# Editing an Antibody Fv Against a Bacterial HIT Domain-Containing Protein

Target, a bacterial HIT domain-containing protein: MSDDCVFCTIAAGGLPADLVHEDDLFMAFRPLENLADVHALVIPRAHVSSIADVASLNDATRARMPVFIAAVASRLGLDAGGYRVVTNHGPDARQSVFHLHWHVLGGQALSESM

Starting Fv, numbered sequentially along each chain: VH: EVQLQQSGAELVRPGASVKLSCTASGFTISSSDMHWVKQRPEQGLEWIGRIYLKYDVLEYDPSFQGKATITADTSSNTAYLELSSLTSEDTAVYYCTRGSVKRPRAMDYWGQGTSVTVSS VL: DIQMTQSPASLSASVGETVTITCRASGNIIKYLAWYQQKQGKSPQLLVYNTNNLEDGVPSRFSGSGSGTQYSLKINSLQPEDFGSYYCQHGRANTPSTFGGGTKLEVK

The predicted pose of the binder on its target:
């Protein structure tokens, strides 16, 4: 947990978020600014800066992360139409928050550009 | 060393207002989630509300809307609780507390409490 | 809002006994439950956070457990300094923090 991290503060209950789903290891919430008609962010509660640092997470967190992401997409009604899952590392990917987060995007046809 | 030092006991009349203070040392209030809790004599704990200046958060329990006003002063590293239109139901000890990301959704440090007595 | 029902409200026990205090939430709090000890004339002190994590300096005879809506605090082999009041508190996201009604643990 990091006192300087906005996502750690959301997970700790200090800053409210538009909650989609949560359990003991993960939290999903809607961003302030949507990139698609349906958009959620998924974070581990444990602080790691990006996917490049996932080796520092415990086994349970790593194993459950993709399962939780799929559950969030299902809660958002995206199973039939499909969705895209994206995470960014570093300045070329324009990472702006240095706490691992996954974008779940759908509810519309998405650009073929990646 | 983290400490929360609260202002002294208050004896006040019904209808008056009182402003309690809570001065922090060992950390900065402006970047901390600061809470207030009420405890009436021989009663349990009641959450009043909180202020988190860094994120511009000010939040109250609905039962304290209009009764309590929470503010903070960065220059003095002090949080405040003002109670208005005092009645005998406001007689209690009032605690300031700190939340932190290290103890998620819990209050890790408590002030010593300020006793407020509302007496006709 | 989530309500916390704490039981028992009072409990008499002797030094050396083992006691359990329970706390029931009106909704799932996903293990975000804290326990506080308050000795007579003192402010509350954090004992346990996230159901079962002991705060620094808390003796290992204290333990917390639970999930969903049901939680407990167990004190093995009571010591004289353990008598006082105990409160549970939930801290789920987007819900105001609330406390249980408390348990007064008195010497028998």
């Amino acid at each position: 947990m990091s006192d300087d991290c906005v996502f750690c503060t959301i997970a700790a209950g200090g800053l409210p978020a538009d909650l989609v789903h949560e359990d003991d290891l993960f939290m999903a919430f809607r961003p302030l600014e949507n990139l698609a008609d349906v958009h959620a962010l998924v974070i581990p509660r444990a602080h790691v800066s990006s996917i490049a640092d996932v080796a520092s997470l415990n086994d349970a967190t790593r194993a459950r992360m993709p399962v939780f992401i799929a559950a969030v997409a299902s809660r958002l009604g995206l199973d039939a139409g499909g969705y895209r899952v994206v995470t960014n590392h570093g300045p070329d990917a324009r990472q702006s928050v240095f706490h691992l987060h996954w974008h779940v995007l759908g509810g519309q046809a998405l650009s073929e550009s990646m | 060393e983290v400490q929360l030092q609260q202002s002294g006991a208050e004896l006040v009349r019904p209808g008056a207002s009182v402003k309690l203070s809570c001065t922090a040392s060992g950390f900065t209030i402006s970047s901390s989630d600061m809470h207030w809790v009420k405890q009436r004599p021989e009663q349990g704990l009641e959450w009043i509300g909180r202020i988190y200046l860094k994120y511009d958060v000010l939040e109250y329990d609905p039962s304290f809307q209009g009764k309590a006003t929470i503010t903070a002063d960065t220059s003095s590293n002090t949080a405040y609780l003002e109670l208005s239109s005092l009645t005998s139901e406001d007689t209690a000890v009032y605690y300031c507390t700190r939340g932190s990301v290290k103890r998620p959704r819990a209050m890790d440090y408590w002030g010593q409490g300020t006793s407020v007595t509302v007496s006709s | 809002d989530i309500q916390m029902t704490q039981s028992p409200a009072s409990l008499s026990a002797s030094v050396g006994e083992t006691v359990t205090i329970t706390c029931r939430a009106s909704g799932n709090i996903i293990k975000y439950l804290a326990w506080y000890q308050q000795k007579q004339g003192k402010s509350p002190q954090l004992l346990v956070y996230n159901t079962n994590n002991l705060e620094d300096g808390v003796p290992s005879r204290f333990s917390g457990s639970g999930s969903g809506t049901q939680y407990s605090l167990k004190i093995n082999s009571l010591q004289p300094e353990d008598f006082g009041s105990y409160y549970c508190q939930h801290g789920r996201a987007n819900t105001p923090s609330t406390f249980g009604g408390g348990t007064k643990l008195e010497v028998k």

All structures and binding changes described here came from a computational model, and none was measured.

## Round 1

Heavy arginine 103 to tyrosine, heavy arginine 105 to phenylalanine and light lysine 31 to leucine were made together. With these edits present, the predicted hold on the target tightened greatly, and the variant replaced the starting design as the parent.

Heavy Arg103 and light Lys31 had lacked steady contacts, whereas heavy Tyr103 packed on target Ala12 and light Leu31 brushed target Asp24. Heavy Arg105 had hydrogen-bonded to target Ala11 and Ala12 and formed a salt bridge with Glu22, but lay near the like-charged Arg45. Its replacement only grazed target Gly13.

The pose shifted: light Tyr32 gained a hydrogen bond to the target Ala11 backbone and heavy Pro104 settled on target Gly14, while heavy Arg50 and Tyr52 lost packing. Relief of repulsion and new packing may both have helped, but no edit was isolated.

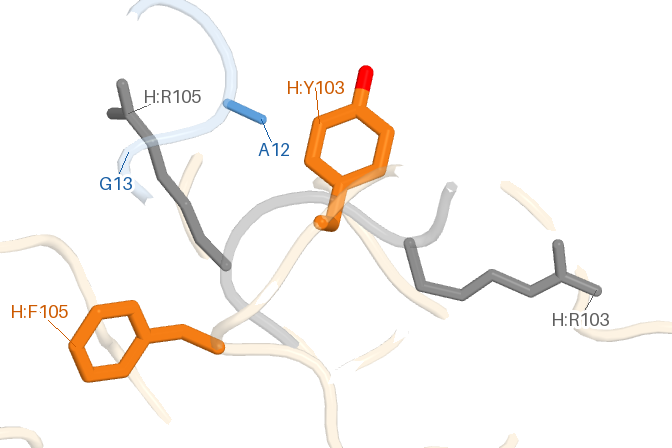
Heavy arginine 105 to phenylalanine and arginine 103 to tyrosine are overlaid near target Ala12 and Gly13, with old side chains gray, new ones orange and target residues blue. Each close-up shows one of several predicted models, with close polar atoms joined by dashes; the text counts only contacts that most of the models share.

## Round 2

This round combined heavy proline 104 to leucine, light tyrosine 32 to phenylalanine and light alanine 93 to leucine. With all three included, the binder was predicted to fall far short of the parent, which was kept.

The variant could not be placed reliably. In the parent, heavy Pro104 lay on target Gly14, light Tyr32 hydrogen-bonded to target Ala11 and Arg45, and light Ala93 packed on target Leu15 and Pro16. Lost loop rigidity, a missing hydroxyl or crowding could each have contributed.

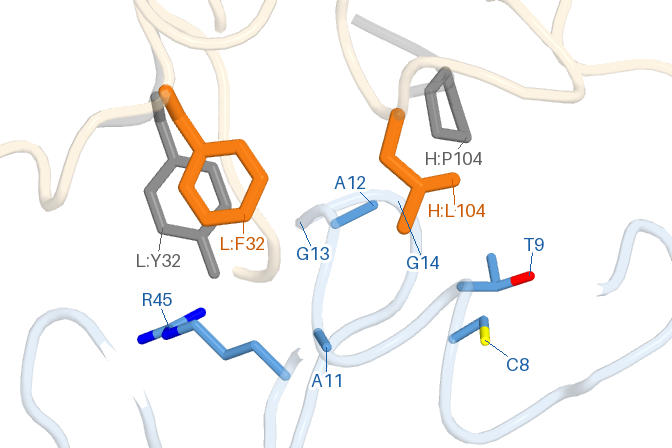
Light tyrosine 32 to phenylalanine and heavy proline 104 to leucine are overlaid near target Ala11, Ala12, Gly13, Gly14 and Arg45.

## Round 3

For the heavy arginine 50 to serine variant, the modelled interface bound far worse, and the edit was dropped.

Heavy Arg50, in CDR-H2, had hydrogen-bonded to the backbone of target Gly14. Serine was probably too short to reach it, and no dependable pose emerged.

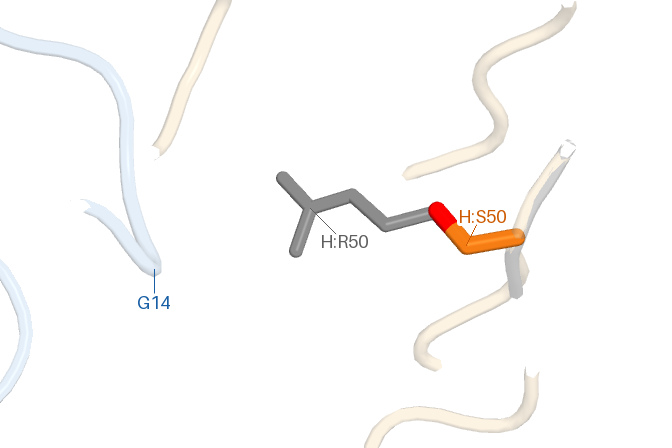
Heavy arginine 50 to serine is overlaid beside target Gly14.

## Round 4

Heavy tyrosine 52 to tryptophan yielded a binder predicted to grip more firmly than the parent, and the edit was carried forward.

Heavy Tyr52 had only skimmed target Thr9 and Gly14, whereas tryptophan packed on both. Glycine leaves its backbone exposed, and the broader indole ring probably covered that surface better.

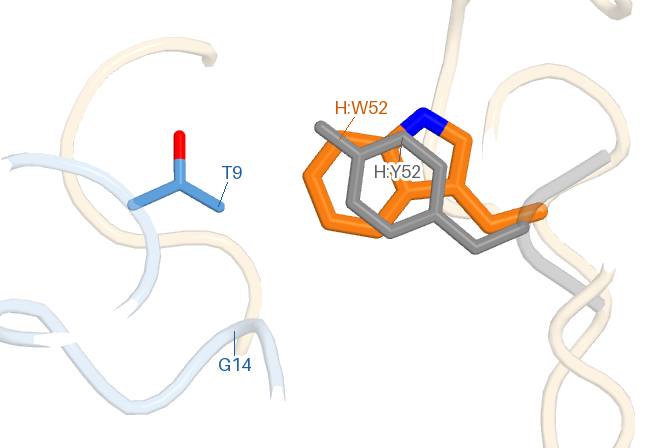
Heavy tyrosine 52 to tryptophan is shown with target Thr9 and Gly14.

## Round 5

For heavy tyrosine 103 to aspartate, light tyrosine 32 to phenylalanine and light alanine 93 to serine together, the model expected binding to fall sharply. The parent stayed.

The pose shifted, and heavy Asp103 retained little of tyrosine's contact with target Ala12. Light Phe32 still packed on target Ala12 and Gly13 but, having no hydroxyl, lost the hydrogen bonds to Ala11 and Arg45. Light Ser93 preserved alanine's contacts, making the other two edits likelier causes.

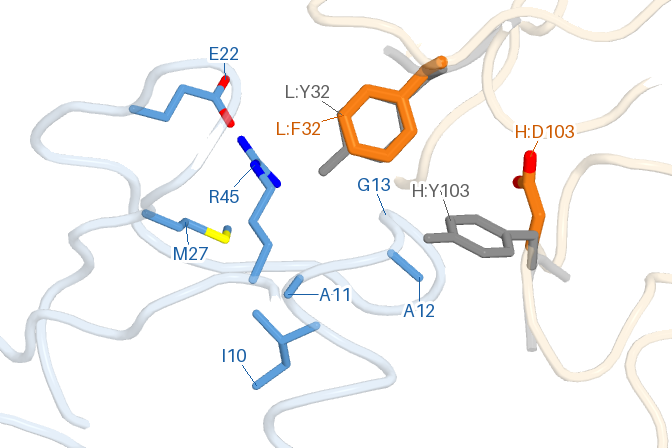
Light tyrosine 32 to phenylalanine and heavy tyrosine 103 to aspartate are shown near target Ala11, Ala12, Gly13 and Arg45.

## Round 6

Three heavy-chain edits came together: tryptophan 52 to threonine, lysine 102 to tyrosine and phenylalanine 105 to threonine. The variant was predicted to bind much less tightly than the parent and was set aside.

Its position on the target was uncertain. Heavy Lys102 and Phe105 had made only glancing contacts, so losing the heavy Trp52 ring from target Thr9 and Gly14 was a plausible, though unproven, cause.

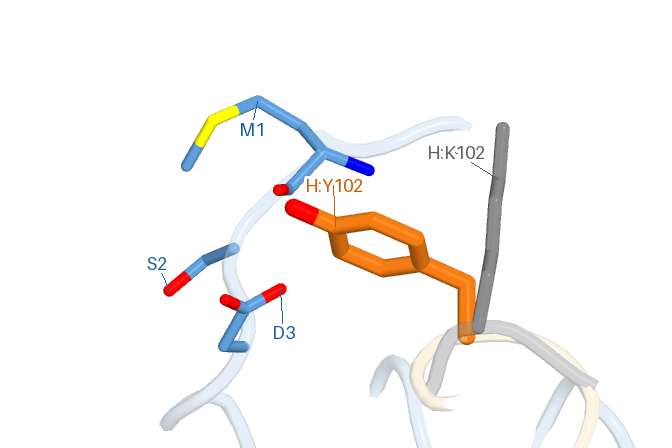
Heavy lysine 102 to tyrosine is overlaid near target Met1, Ser2 and Asp3.

## Round 7

With heavy tryptophan 52 to phenylalanine, heavy tyrosine 103 to glutamate and light leucine 31 to lysine present, the predicted hold loosened. The parent was retained.

Heavy Phe52 only skimmed target Thr9 and Gly14, and heavy Glu103 only grazed target Ala12. Light Lys31 lost leucine's packing on target Asp24 and formed no steady salt bridge despite the opposite charges. New packing by heavy Tyr55 on target Thr9 and heavy Pro104 on target Ala12 apparently did not compensate.

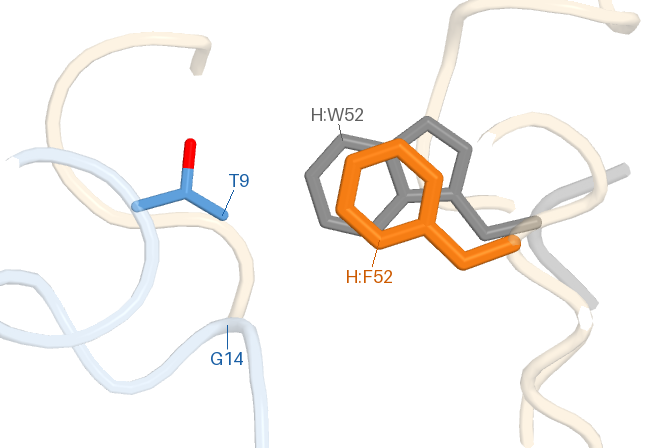
Heavy tryptophan 52 to phenylalanine is shown with target Thr9 and Gly14.

## Round 8

With heavy arginine 50 to glutamine included, the binder was expected to trail the parent badly, so arginine stayed.

Glutamine can donate hydrogen bonds, yet it lost the bond to target Gly14 and made no lasting contact. Polarity alone seemed insufficient without arginine's reach or charge.

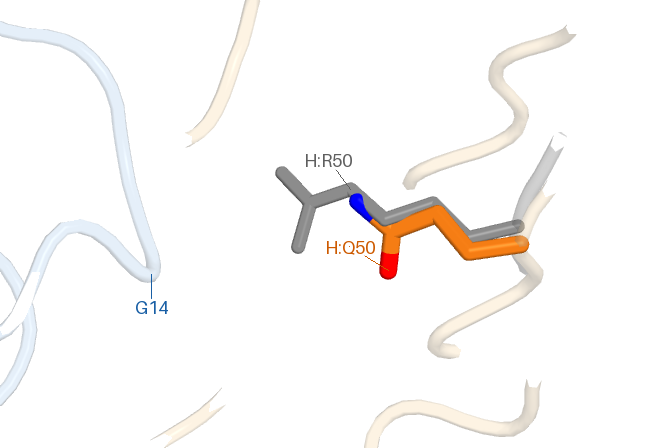
Heavy arginine 50 to glutamine is shown beside target Gly14.

## Round 9

For the variant combining heavy tyrosine 55 to phenylalanine, light isoleucine 30 to glutamate and light alanine 93 to asparagine, computed binding was far worse. None was kept.

No trustworthy pose was found. In the parent, heavy Tyr55 packed on target Leu15, light Ile30 packed on target Glu22, and light Ala93 shared a backbone hydrogen bond with target Gly13. The new glutamate may have repelled Glu22, or asparagine may have crowded the backbone contact.

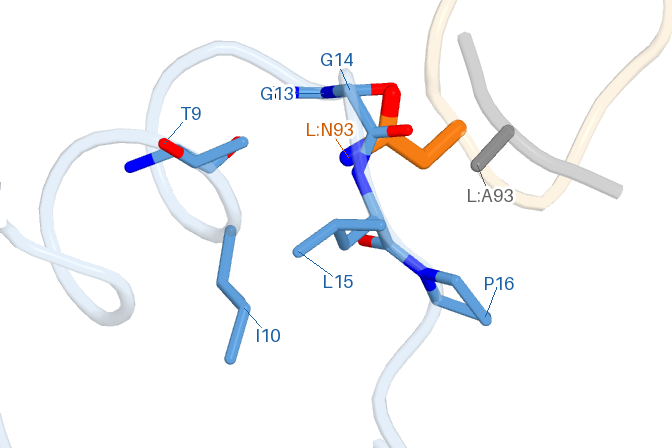
Light alanine 93 to asparagine is overlaid near target Gly13, Gly14, Leu15 and Pro16.

## Round 10

Light arginine 92 to aspartate yielded a binder with a much weaker predicted grip, and the parent stood.

Light Arg92, in CDR-L3, had formed a salt bridge with target Glu22. The model could not settle on a pose for the variant, probably because the charge reversal replaced attraction with repulsion.

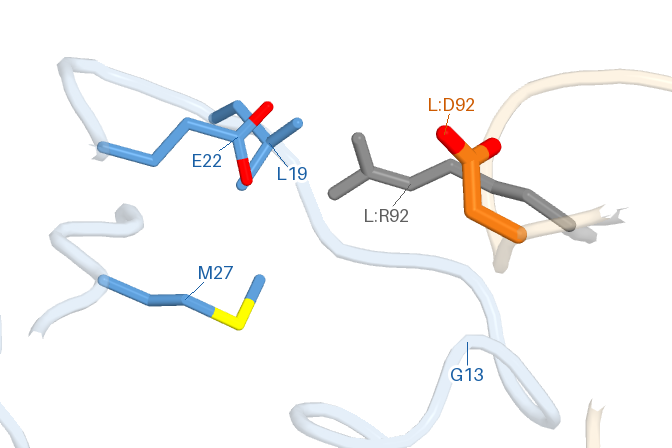
Light arginine 92 to aspartate is overlaid near target Gly13, Leu19, Glu22 and Met27.

## Round 11

For heavy proline 104 to tryptophan, the model expected a steep fall in binding. Proline was retained.

Heavy Pro104 had fitted against target Gly14. The variant adopted a different pose, with tryptophan on target His21, Ala71, Ser74 and Arg75. This suggested that the original site could not accommodate the bulk, or that CDR-H3 needed proline's rigidity.

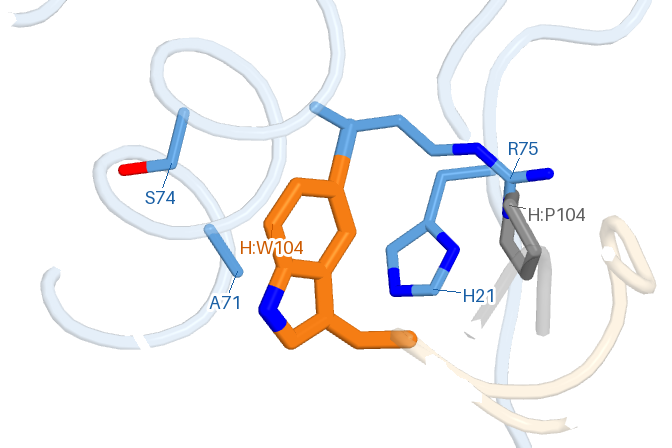
Heavy proline 104 to tryptophan is overlaid near target His21, Ala71, Ser74 and Arg75.

## Round 12

Taken alone, light isoleucine 30 to tyrosine was predicted to bind more tightly than the parent, and this variant became the new parent.

Light Ile30, in CDR-L1, had packed only on target Glu22, whereas tyrosine also reached Asp23. Its longer, uncharged side chain probably covered more of this acidic patch without repelling it.

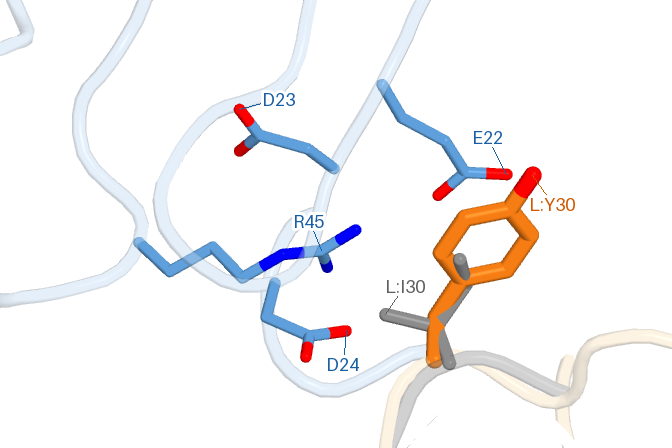
Light isoleucine 30 to tyrosine is shown with target Glu22, Asp23, Asp24 and Arg45.

## Round 13

With heavy tryptophan 52 to isoleucine present, the modelled hold loosened greatly, so tryptophan stayed.

In this parent, heavy Trp52 packed on target Thr9, Gly14 and Leu15. Isoleucine only brushed the last two, and heavy Lys54 lost its salt bridge with target Asp4. The site appeared to need a broad ring, beyond mere hydrophobicity.

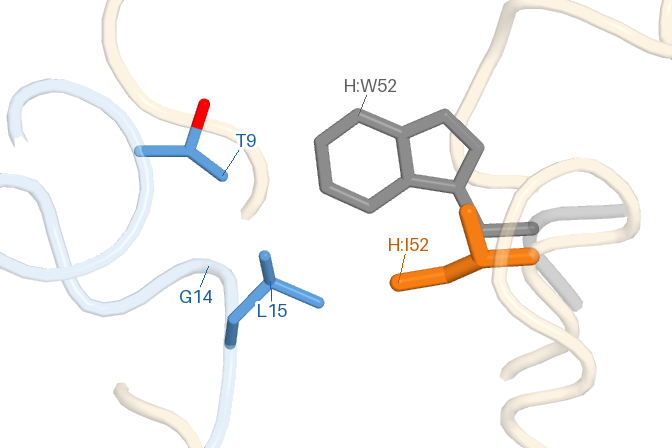
Heavy tryptophan 52 to isoleucine is shown with target Thr9, Gly14 and Leu15.

## Round 14

With heavy arginine 50 to tyrosine included, the binder was predicted to lag far behind the parent, which was kept.

Tyrosine made only faint contact with target Gly14 and lost the hydrogen bond. The pose shifted, and the salt bridge between heavy Lys54 and target Asp4 disappeared. As with serine and glutamine, arginine's long, flexible, charged donor seemed hard to replace.

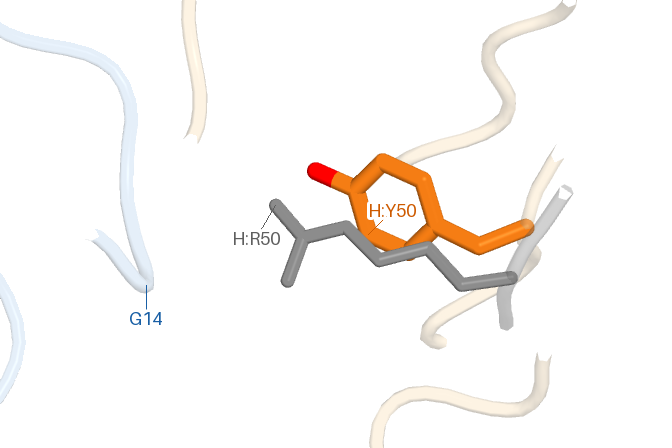
Heavy arginine 50 to tyrosine is shown beside target Gly14.

## What the predictions favored

The best design came from round 12, with a confidently modelled interface and far better predicted binding than the start. It carried heavy Trp52, Tyr103 and Phe105, and light Tyr30 and Leu31.

Final sequence: VH: EVQLQQSGAELVRPGASVKLSCTASGFTISSSDMHWVKQRPEQGLEWIGRIWLKYDVLEYDPSFQGKATITADTSSNTAYLELSSLTSEDTAVYYCTRGSVKYPFAMDYWGQGTSVTVSS VL: DIQMTQSPASLSASVGETVTITCRASGNIYLYLAWYQQKQGKSPQLLVYNTNNLEDGVPSRFSGSGSGTQYSLKINSLQPEDFGSYYCQHGRANTPSTFGGGTKLEVK

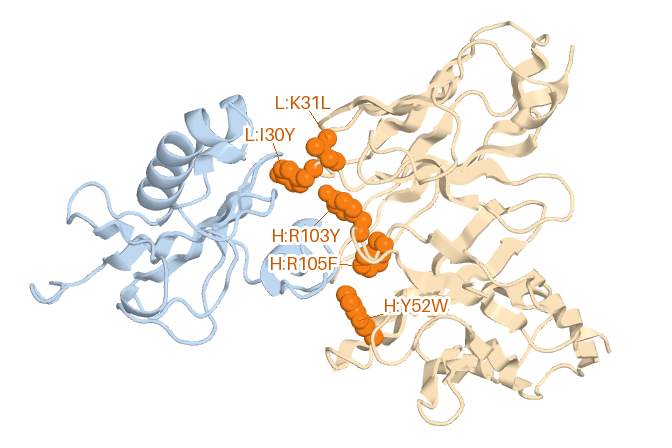
The final complex is shown with the target pale blue, the binder pale orange and side chains that differ from the start as orange spheres.

Along target Thr9 to Pro16, the predictions favored close packing and hydrogen bonds to exposed backbone. Single edits supported arginine at heavy 50, a broad indole at heavy 52 and compact proline at heavy 104. Combined edits suggested, less firmly, tyrosine at heavy 103, a hydrogen-bonding tyrosine at light 32 and a small residue at light 93.

At target Glu22 to Asp24, the predictions favored a positive charge at light 92 and an uncharged aromatic at light 30, with leucine at light 31 supported only in combination.

They disfavored replacing heavy Arg50, shrinking heavy Trp52, adding bulk at heavy 104 and placing negative charge opposite target Glu22. Acidic residues at heavy 103 and removal of the light Tyr32 hydroxyl also appeared only in variants with weaker predicted binding.